# Design review: a minibinder for a nuclear transport factor 2 family protein

The starting design was a helical minibinder of 91 residues, set against a nuclear transport factor 2 family protein from Sorangiineae bacterium MSr11367. Every structure and binding outcome here was predicted by computation, and none was measured in an assay.

Target sequence: MNDDQSQLLEMTQLGFIAFRNSEPALLEAILAPEFVTLGPGMPEMSRAAFLEWVRSSTGTIVSVEGESLGAHVFGETGVVSGVQRSHFRTEAGEVLNVAAFTQVFVRRDGRWQAVYSYWVPWDQLAATVSP

Starting binder: KSEEEKRELQRLMREALRAMIADLERQLREGRLSPEKRARLEEVLAQARETLASPEVTLSSAVIVILEFYAINDGNNPEVRALLREIIEAA

Modelled complex:
Amino acid sequence: MNDDQSQLLEMTQLGFIAFRNSEPALLEAILAPEFVTLGPGMPEMSRAAFLEWVRSSTGTIVSVEGESLGAHVFGETGVVSGVQRSHFRTEAGEVLNVAAFTQVFVRRDGRWQAVYSYWVPWDQLAATVSP
Amino acid sequence: KSEEEKRELQRLMREALRAMIADLERQLREGRLSPEKRARLEEVLAQARETLASPEVTLSSAVIVILEFYAINDGNNPEVRALLREIIEAA
Repeated sequence: MNDDQSQLLEMTQLGFIAFRNSEPALLEAILAPEFVTLGPGMPEMSRAAFLEWVRSSTGTIVSVEGESLGAHVFGETGVVSGVQRSHFRTEAGEVLNVAAFTQVFVRRDGRWQAVYSYWVPWDQLAATVSP
Repeated sequence: KSEEEKRELQRLMREALRAMIADLERQLREGRLSPEKRARLEEVLAQARETLASPEVTLSSAVIVILEFYAINDGNNPEVRALLREIIEAA
């Protein structure tokens, strides 16, 4: 794995940590101004809309983990794919969320910035509610 | 996080900040810098020093400084890169 691939994976992991910790300032440092995120059955969200969504979360995020992460570099464009598993604690109970994702980065001003992410919920995974 | 895990993360973040400060000080001392580049390095150096002076370094504050440091150095310093990996593992 080359140095750019490692950096892309590190940036992706920092994004997961920022999401888990509800740290929008760290997300702001990772996301490019033109960042968009979307998935089947979800409207496209701008960077501003996504950051507001993170700020307004009502649950406690227990964990966010990446699996099967792979990085590919095409000049100044980087692509990371894999599976994200997240675990939320809400007033209604605990929710397990699993999604396959693809995240696109551009190298800009000496660092990688996220410009695009696409999320596909993992069918067949039952959420376990616990008290 | 256990108290031990919290202390290890603090240690790693502070070590990364010290490594960045040392490298920035070296560049300011030894480099032939445009006024713009010098101002940029001085800004990041001040940010790193302020963050290190905090009684408790937060993950966001440490990583934001690391990302600013990468921007100045065209993406790399091997020592800081290794410390970031350890910070990610510990967080």

The binder sat on the target through its third and fourth helices. On helix 3, S60 rested on target L26, V63 on target L14 and L26, and L67 on target M11 and A29. On helix 4, L84 met target L14, and I88 lay across target E10, Q13 and L14. Binder R81 formed salt bridges with target D3 and E10, and R85 also paired with that glutamate. The terminal A91 touched target I17 and hydrogen-bonded through its backbone to target R20.

Each mutant was compared with the parent sequence, meaning the best design up to that point.

## 1. V63→A/A71→I

V63→A/A71→I greatly weakened predicted binding to the target. On helix 3, alanine at 63 kept target L26 but no longer reached L14. Position 71, which had only grazed target D109, G110 and R111, now leaned on R111. Lost hydrophobic packing at 63 was a plausible cause, though the bulkier isoleucine may have contributed. The starting design remained the parent.

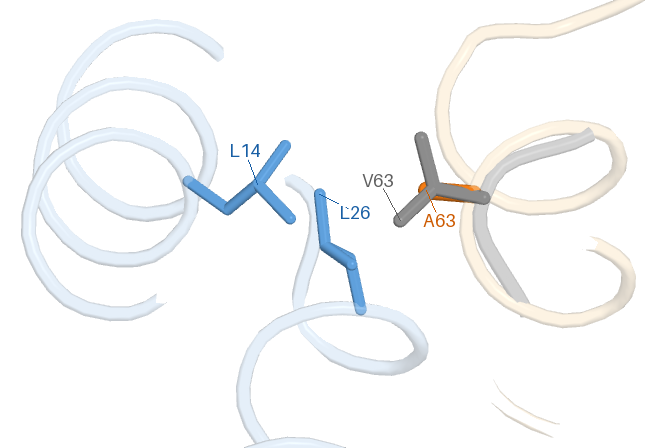
V63→A with target L14 and L26, showing the old side chain in gray, the new one in orange and target residues in blue. Each close-up shows one of several predicted models, with close polar atoms joined by dashes; the description keeps to bonds found in a majority of the models.

## 2. I64→E/R85→Q

When the I64→E/R85→Q mutant was examined for binding, the prediction was a gain over the parent sequence. I64 on helix 3 had scarcely reached target A25 and A29, whereas glutamate formed a salt bridge with target R111, as binder E68 now did too. On helix 4, Q85 replaced a salt bridge to target E10 with a hydrogen bond. Trading an underused hydrophobic residue for a complementary charge probably helped, although neither mutation was tested alone. Both were carried forward.

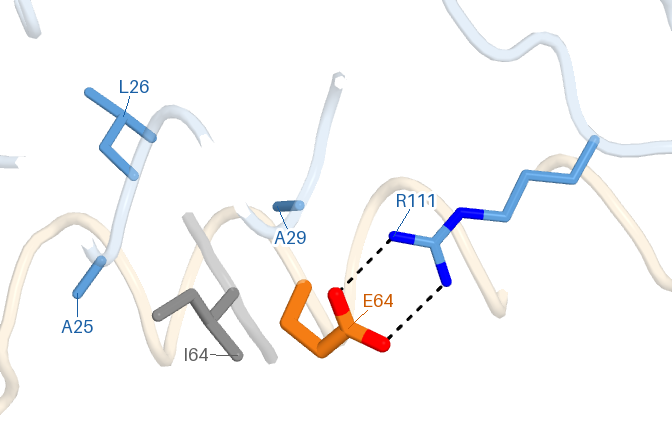
I64→E with target A25, L26, A29 and R111.

## 3. S60→A/L84→M

Next to the parent sequence, the S60→A/L84→M mutant was predicted to bind better. Alanine lay against target A25 and L26 as serine had, but brought no hydroxyl to that nonpolar surface. In the parent, L84 packed only on target E10, while the longer, flexible methionine reached L14 as well. Binder Y70 also gained a hydrogen bond to target E10, and R40 on helix 2 settled against target D109. Either mutation could have improved the hydrophobic fit, and this mutant became the parent.

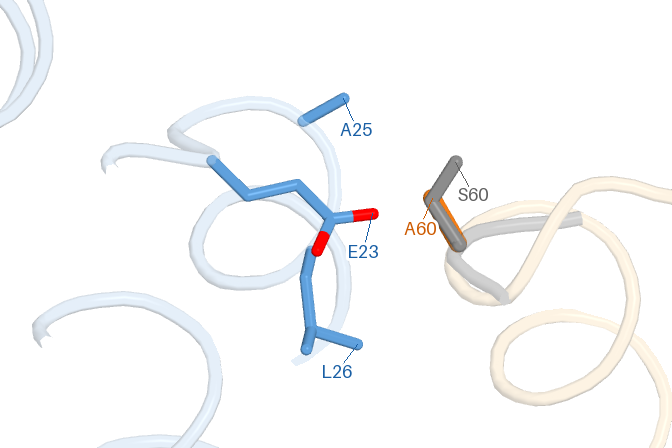
S60→A with target E23, A25 and L26.

## 4. S54→K/Y70→N

For this binder, S54→K/Y70→N was neutral for predicted binding. Loop position 54 had no lasting contact with the target before or after. On helix 3, asparagine gave up the tyrosine's packing on target Q7 and hydrogen bond to E10, while binder R40 left target D109. These polar contacts therefore appeared dispensable. The parent was kept.

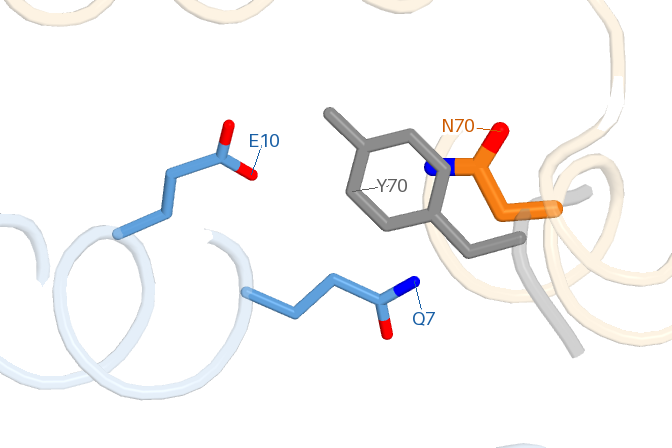
Y70→N with target Q7 and E10.

## 5. A60→Y/N76→H

Benchmarked against the parent sequence, the A60→Y/N76→H mutant ranked lower for predicted binding. Tyrosine at 60 touched target A25 and A29 but lost L26, and binder L67 slipped off target A29. Loop position 76 stayed clear of the target with either side chain. The likelier explanation was a ring too large for the space where helix 3 approached the target. Neither mutation was retained.

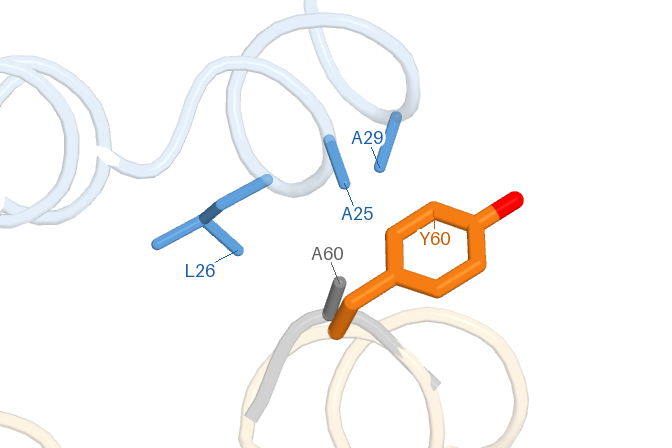
A60→Y with target A25, L26 and A29.

## 6. N76→I/I88→V

N76→I/I88→V left predicted binding essentially unchanged. Isoleucine gave loop position 76 a new contact with target D3. Valine at 88 lost target E10 but held Q13 and L14, suggesting that a shorter branched side chain could still supply the packing that mattered. The parent stayed in place.

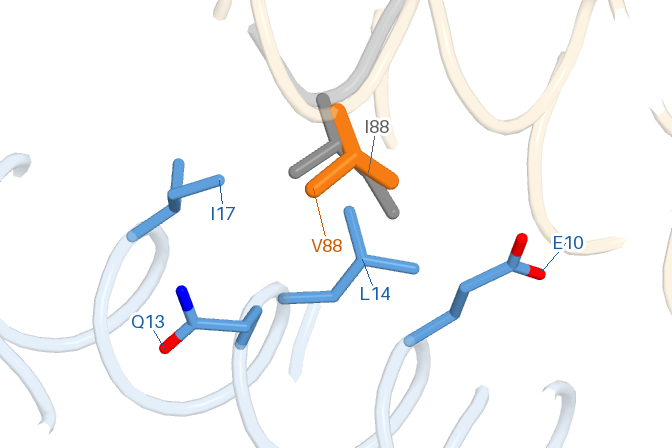
I88→V with target E10, Q13, L14 and I17.

## 7. V63→Y/Y70→H

For V63→Y/Y70→H, the computed result was a loss of binding relative to the parent sequence. Tyrosine at 63 kept target L14 and L26 and added M11 and I30. Histidine at 70 stayed on target Q7 without the hydrogen bond to E10. Since mutant 4 had tolerated losing that bond, suspicion fell on position 63, where the ring may have crowded a site suited to valine. The pair was dropped.

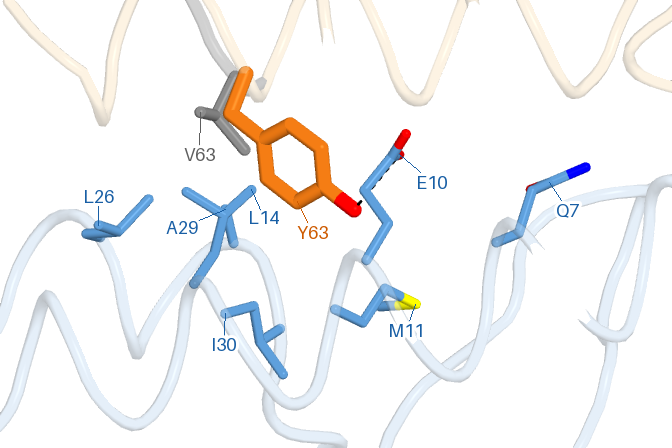
V63→Y with target Q7, E10, M11, L14, L26, A29 and I30.

## 8. K1→R/R81→D

The K1→R/R81→D mutant was predicted to bind about as well as the parent sequence. The binder's first residue still held a positive charge near target R20. On helix 4, aspartate at 81 lost both the packing and the salt bridge with target D3. That ion pair seemed to contribute little, as is common when charges are exposed to water. The parent was unchanged.

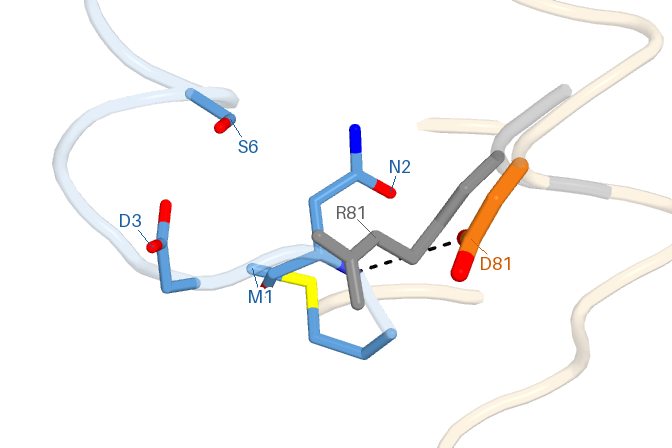
R81→D with target M1, N2, D3 and S6.

## 9. A60→E/I88→M

A60→E/I88→M hindered binding in the prediction. Glutamate at 60 lost target L26 and placed a negative charge near target E23. Methionine at 88 kept the isoleucine's partners and added target I17. Charge repulsion and poorer packing at 60 offered the simpler explanation, but a cost from methionine could not be excluded. Neither mutation went forward.

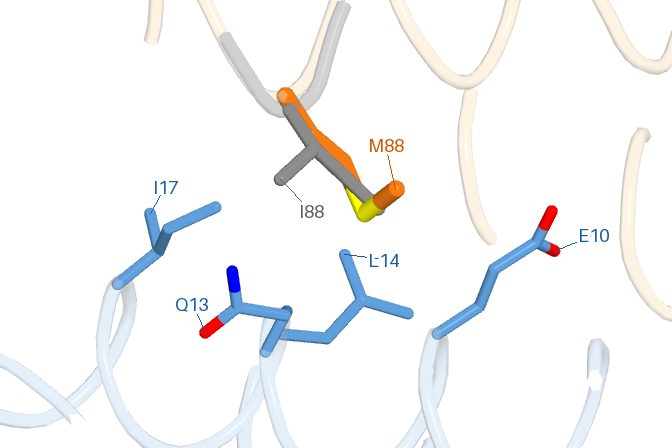
I88→M with target E10, Q13, L14 and I17.

## 10. K1→Y/N76→F

Against the parent sequence, the K1→Y/N76→F mutant ranked lower for modelled binding. Tyrosine removed the like charge beside target R20 and hydrogen-bonded to target R20 and N21, while phenylalanine at 76 merely brushed target M1. Binder R40 left target D109, but it had also done so in neutral mutants. The contacts did not explain the loss, and the parent stood.

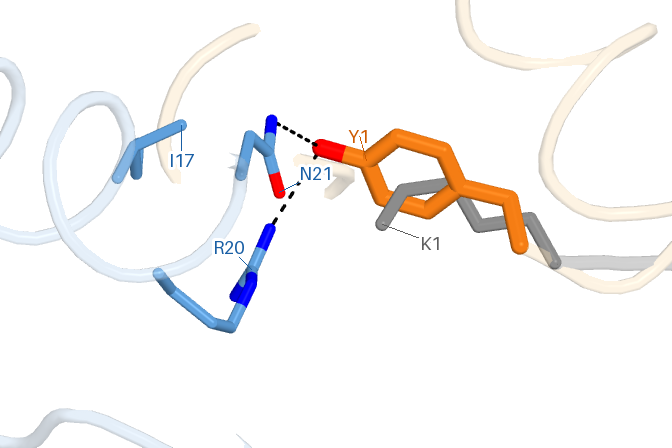
K1→Y with target I17, R20 and N21.

## 11. R40→K/A71→T

R40→K/A71→T made little difference to predicted binding. Lysine at 40 lost the arginine's packing on target D109 and its hydrogen bond to that residue's backbone, another sign that this contact was optional. Threonine at 71 lay on target G110 and R111 as alanine had, so a modest increase in size seemed acceptable there. The parent was retained.

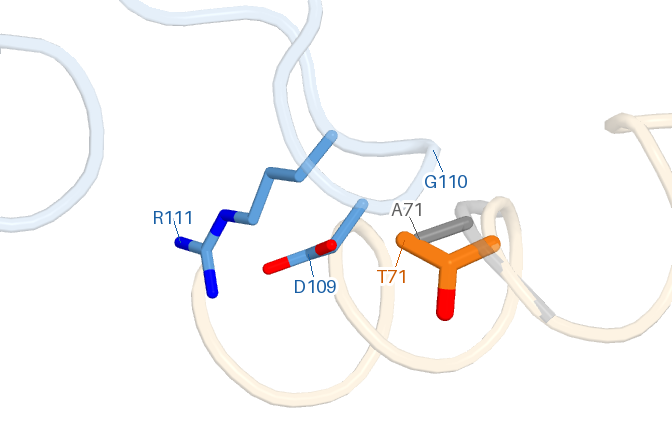
A71→T with target D109, G110 and R111.

## 12. R40→Y/A60→G

The prediction for R40→Y/A60→G was a loss of binding relative to the parent sequence. Tyrosine at 40 did not hold target D109, but neither had the tolerated lysine. Glycine at 60 made only glancing contact with target A25, L26 and A29. Removing the methyl group probably cost packing, and glycine also tends to destabilize a helix. Both mutations were discarded.

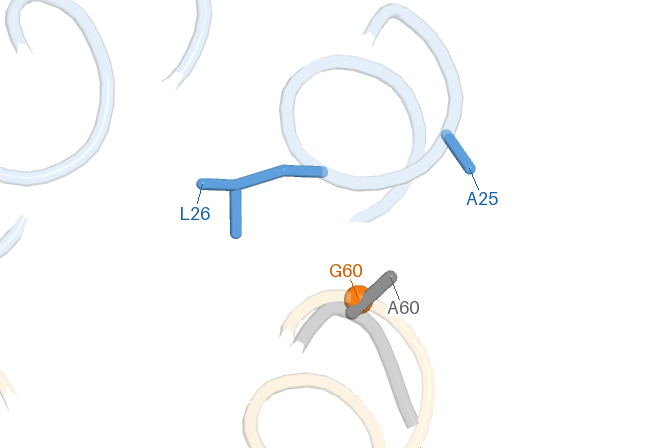
A60→G with target A25 and L26.

## 13. L59→D/I88→Y

Next to the parent sequence, the L59→D/I88→Y mutant was expected to bind far worse. L59 on helix 3 had packed on target L26, whereas aspartate sat against the like-charged target E23, and binder A60 lost L26 too. Tyrosine at 88 touched target Q13 and I17 but left E10 and L14. Both target leucines thus lost partners, which may explain the size of the drop. The parent was kept.

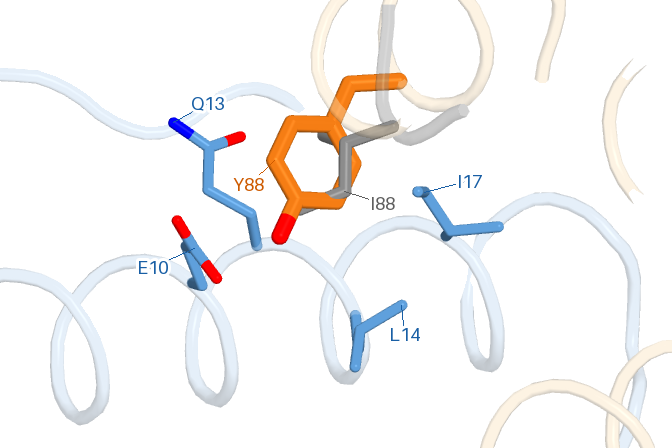
I88→Y with target E10, Q13, L14 and I17.

## 14. E68→D/I88→E

E68→D/I88→E was predicted to hinder binding. The shorter aspartate at 68 preserved the salt bridge to target R111 but no longer packed against it. Glutamate at 88 kept the isoleucine's partners and reached target I17, yet it brought a carboxylate close to target E10 and onto the nonpolar L14. That mismatch was a likely cost, possibly compounded by looser contact at 68. Neither mutation was adopted.

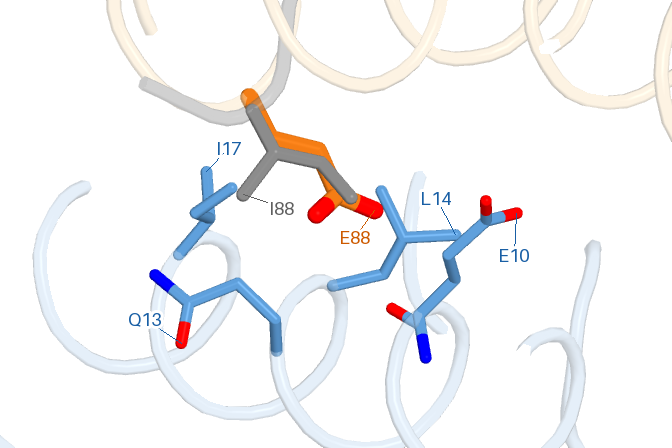
I88→E with target E10, Q13, L14 and I17.

## 15. L67→V/E68→Y

Compared with the parent sequence, the L67→V/E68→Y mutant ranked lower for computed binding. Valine at 67 kept target M11 but exchanged A29 for R111. Tyrosine at 68 still packed on target R111, with a hydrogen bond in place of the salt bridge. The loss could have come from the missing charge or from valine's shorter reach and weaker helix preference. The parent remained.

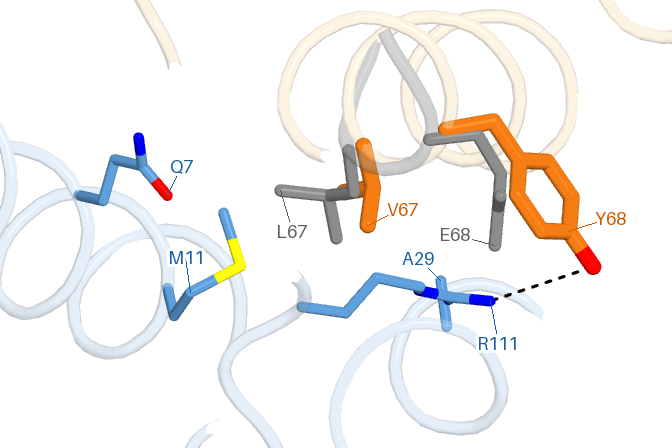
L67→V/E68→Y with target Q7, M11, A29 and R111.

## 16. L59→Y/R81→Y

L59→Y/R81→Y sharply weakened predicted binding. Tyrosine at 59 moved from target L26 to I17. Tyrosine at 81 traded the salt bridge with target D3 for packing on target M1, N2, S6 and E10. Mutant 8 had done without that bridge, so the loss of leucine at 59, shared with mutant 13, was the stronger suspect, although added bulk at 81 may have mattered. The pair was set aside.

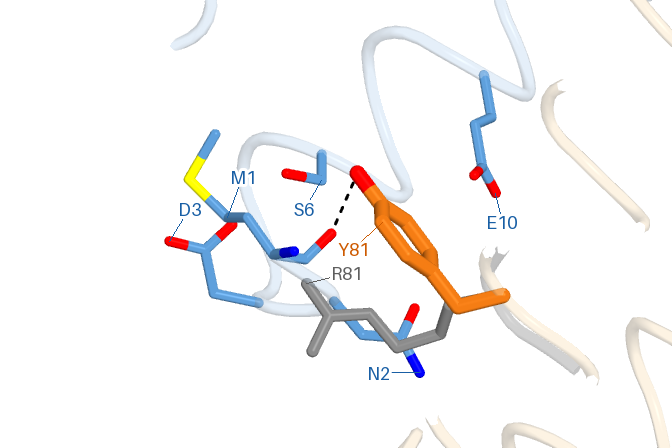
R81→Y with target M1, N2, D3, S6 and E10.

## 17. A60→L/A91→E

For A60→L/A91→E, the predicted outcome was a large loss of binding relative to the parent sequence. Leucine at 60 touched target A25 and L26 as alanine had, but its neighbor L59 came off target L26. The terminal glutamate kept its contacts with target I17 and R20 and added a hydrogen bond to N21. The larger residue at 60 may have pushed helix 3 out of place, though the two mutations were not separated. The parent was kept.

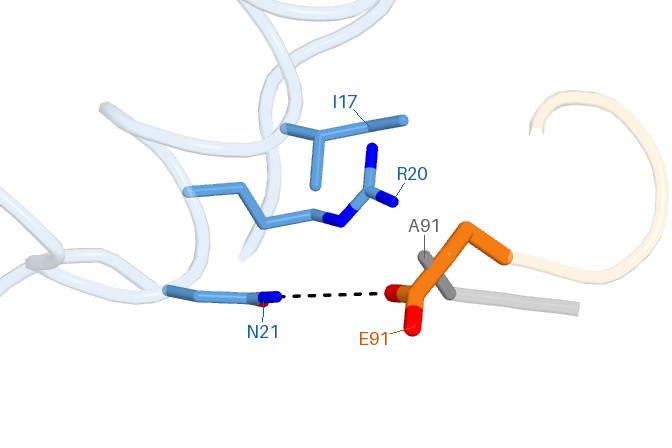
A91→E with target I17, R20 and N21.

## The final design and the target's preferences

The best design was mutant 3, which carried S60→A, I64→E, L84→M and R85→Q. Its predicted binding was far better than that of the starting design, and its interface was modelled with confidence.

Final binder: KSEEEKRELQRLMREALRAMIADLERQLREGRLSPEKRARLEEVLAQARETLASPEVTLASAVEVILEFYAINDGNNPEVRALMQEIIEAA

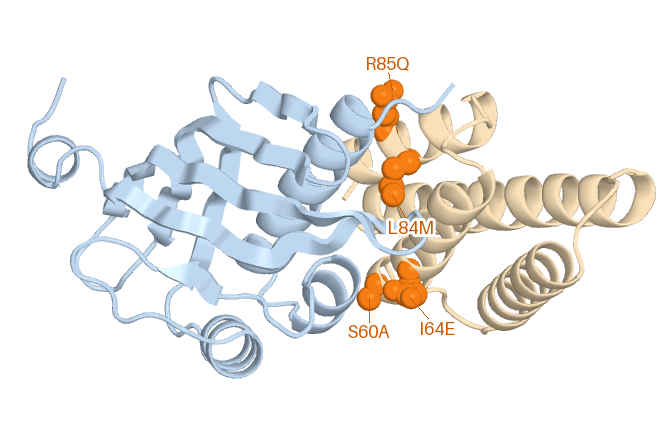
The final complex, with the target in pale blue, the binder in pale orange and the side chains that differ from the start as orange spheres.

Because mutations came in pairs, preferences at single positions remained inferences. The predictions favored closely fitted aliphatic side chains over target M11, L14, A25, L26 and A29. On helix 3, that meant leucine at 59 and 67, valine at 63 and alanine at 60, where mutants with glycine, glutamate, leucine or tyrosine all fared worse. On helix 4, they favored methionine at 84 and isoleucine or valine at 88.

Beside this patch, the predictions favored glutamates at binder positions 64 and 68 to pair with target R111, and a small residue at 71. The polar contacts of binder R40, Y70 and R81 could be given up at little predicted cost. The changes to avoid were acidic side chains near target E10 or E23, aromatic rings at binder positions 59, 60, 63 and 88, and anything that loosened packing on target L14 or L26. Extra contacts alone were no sign of better predicted binding.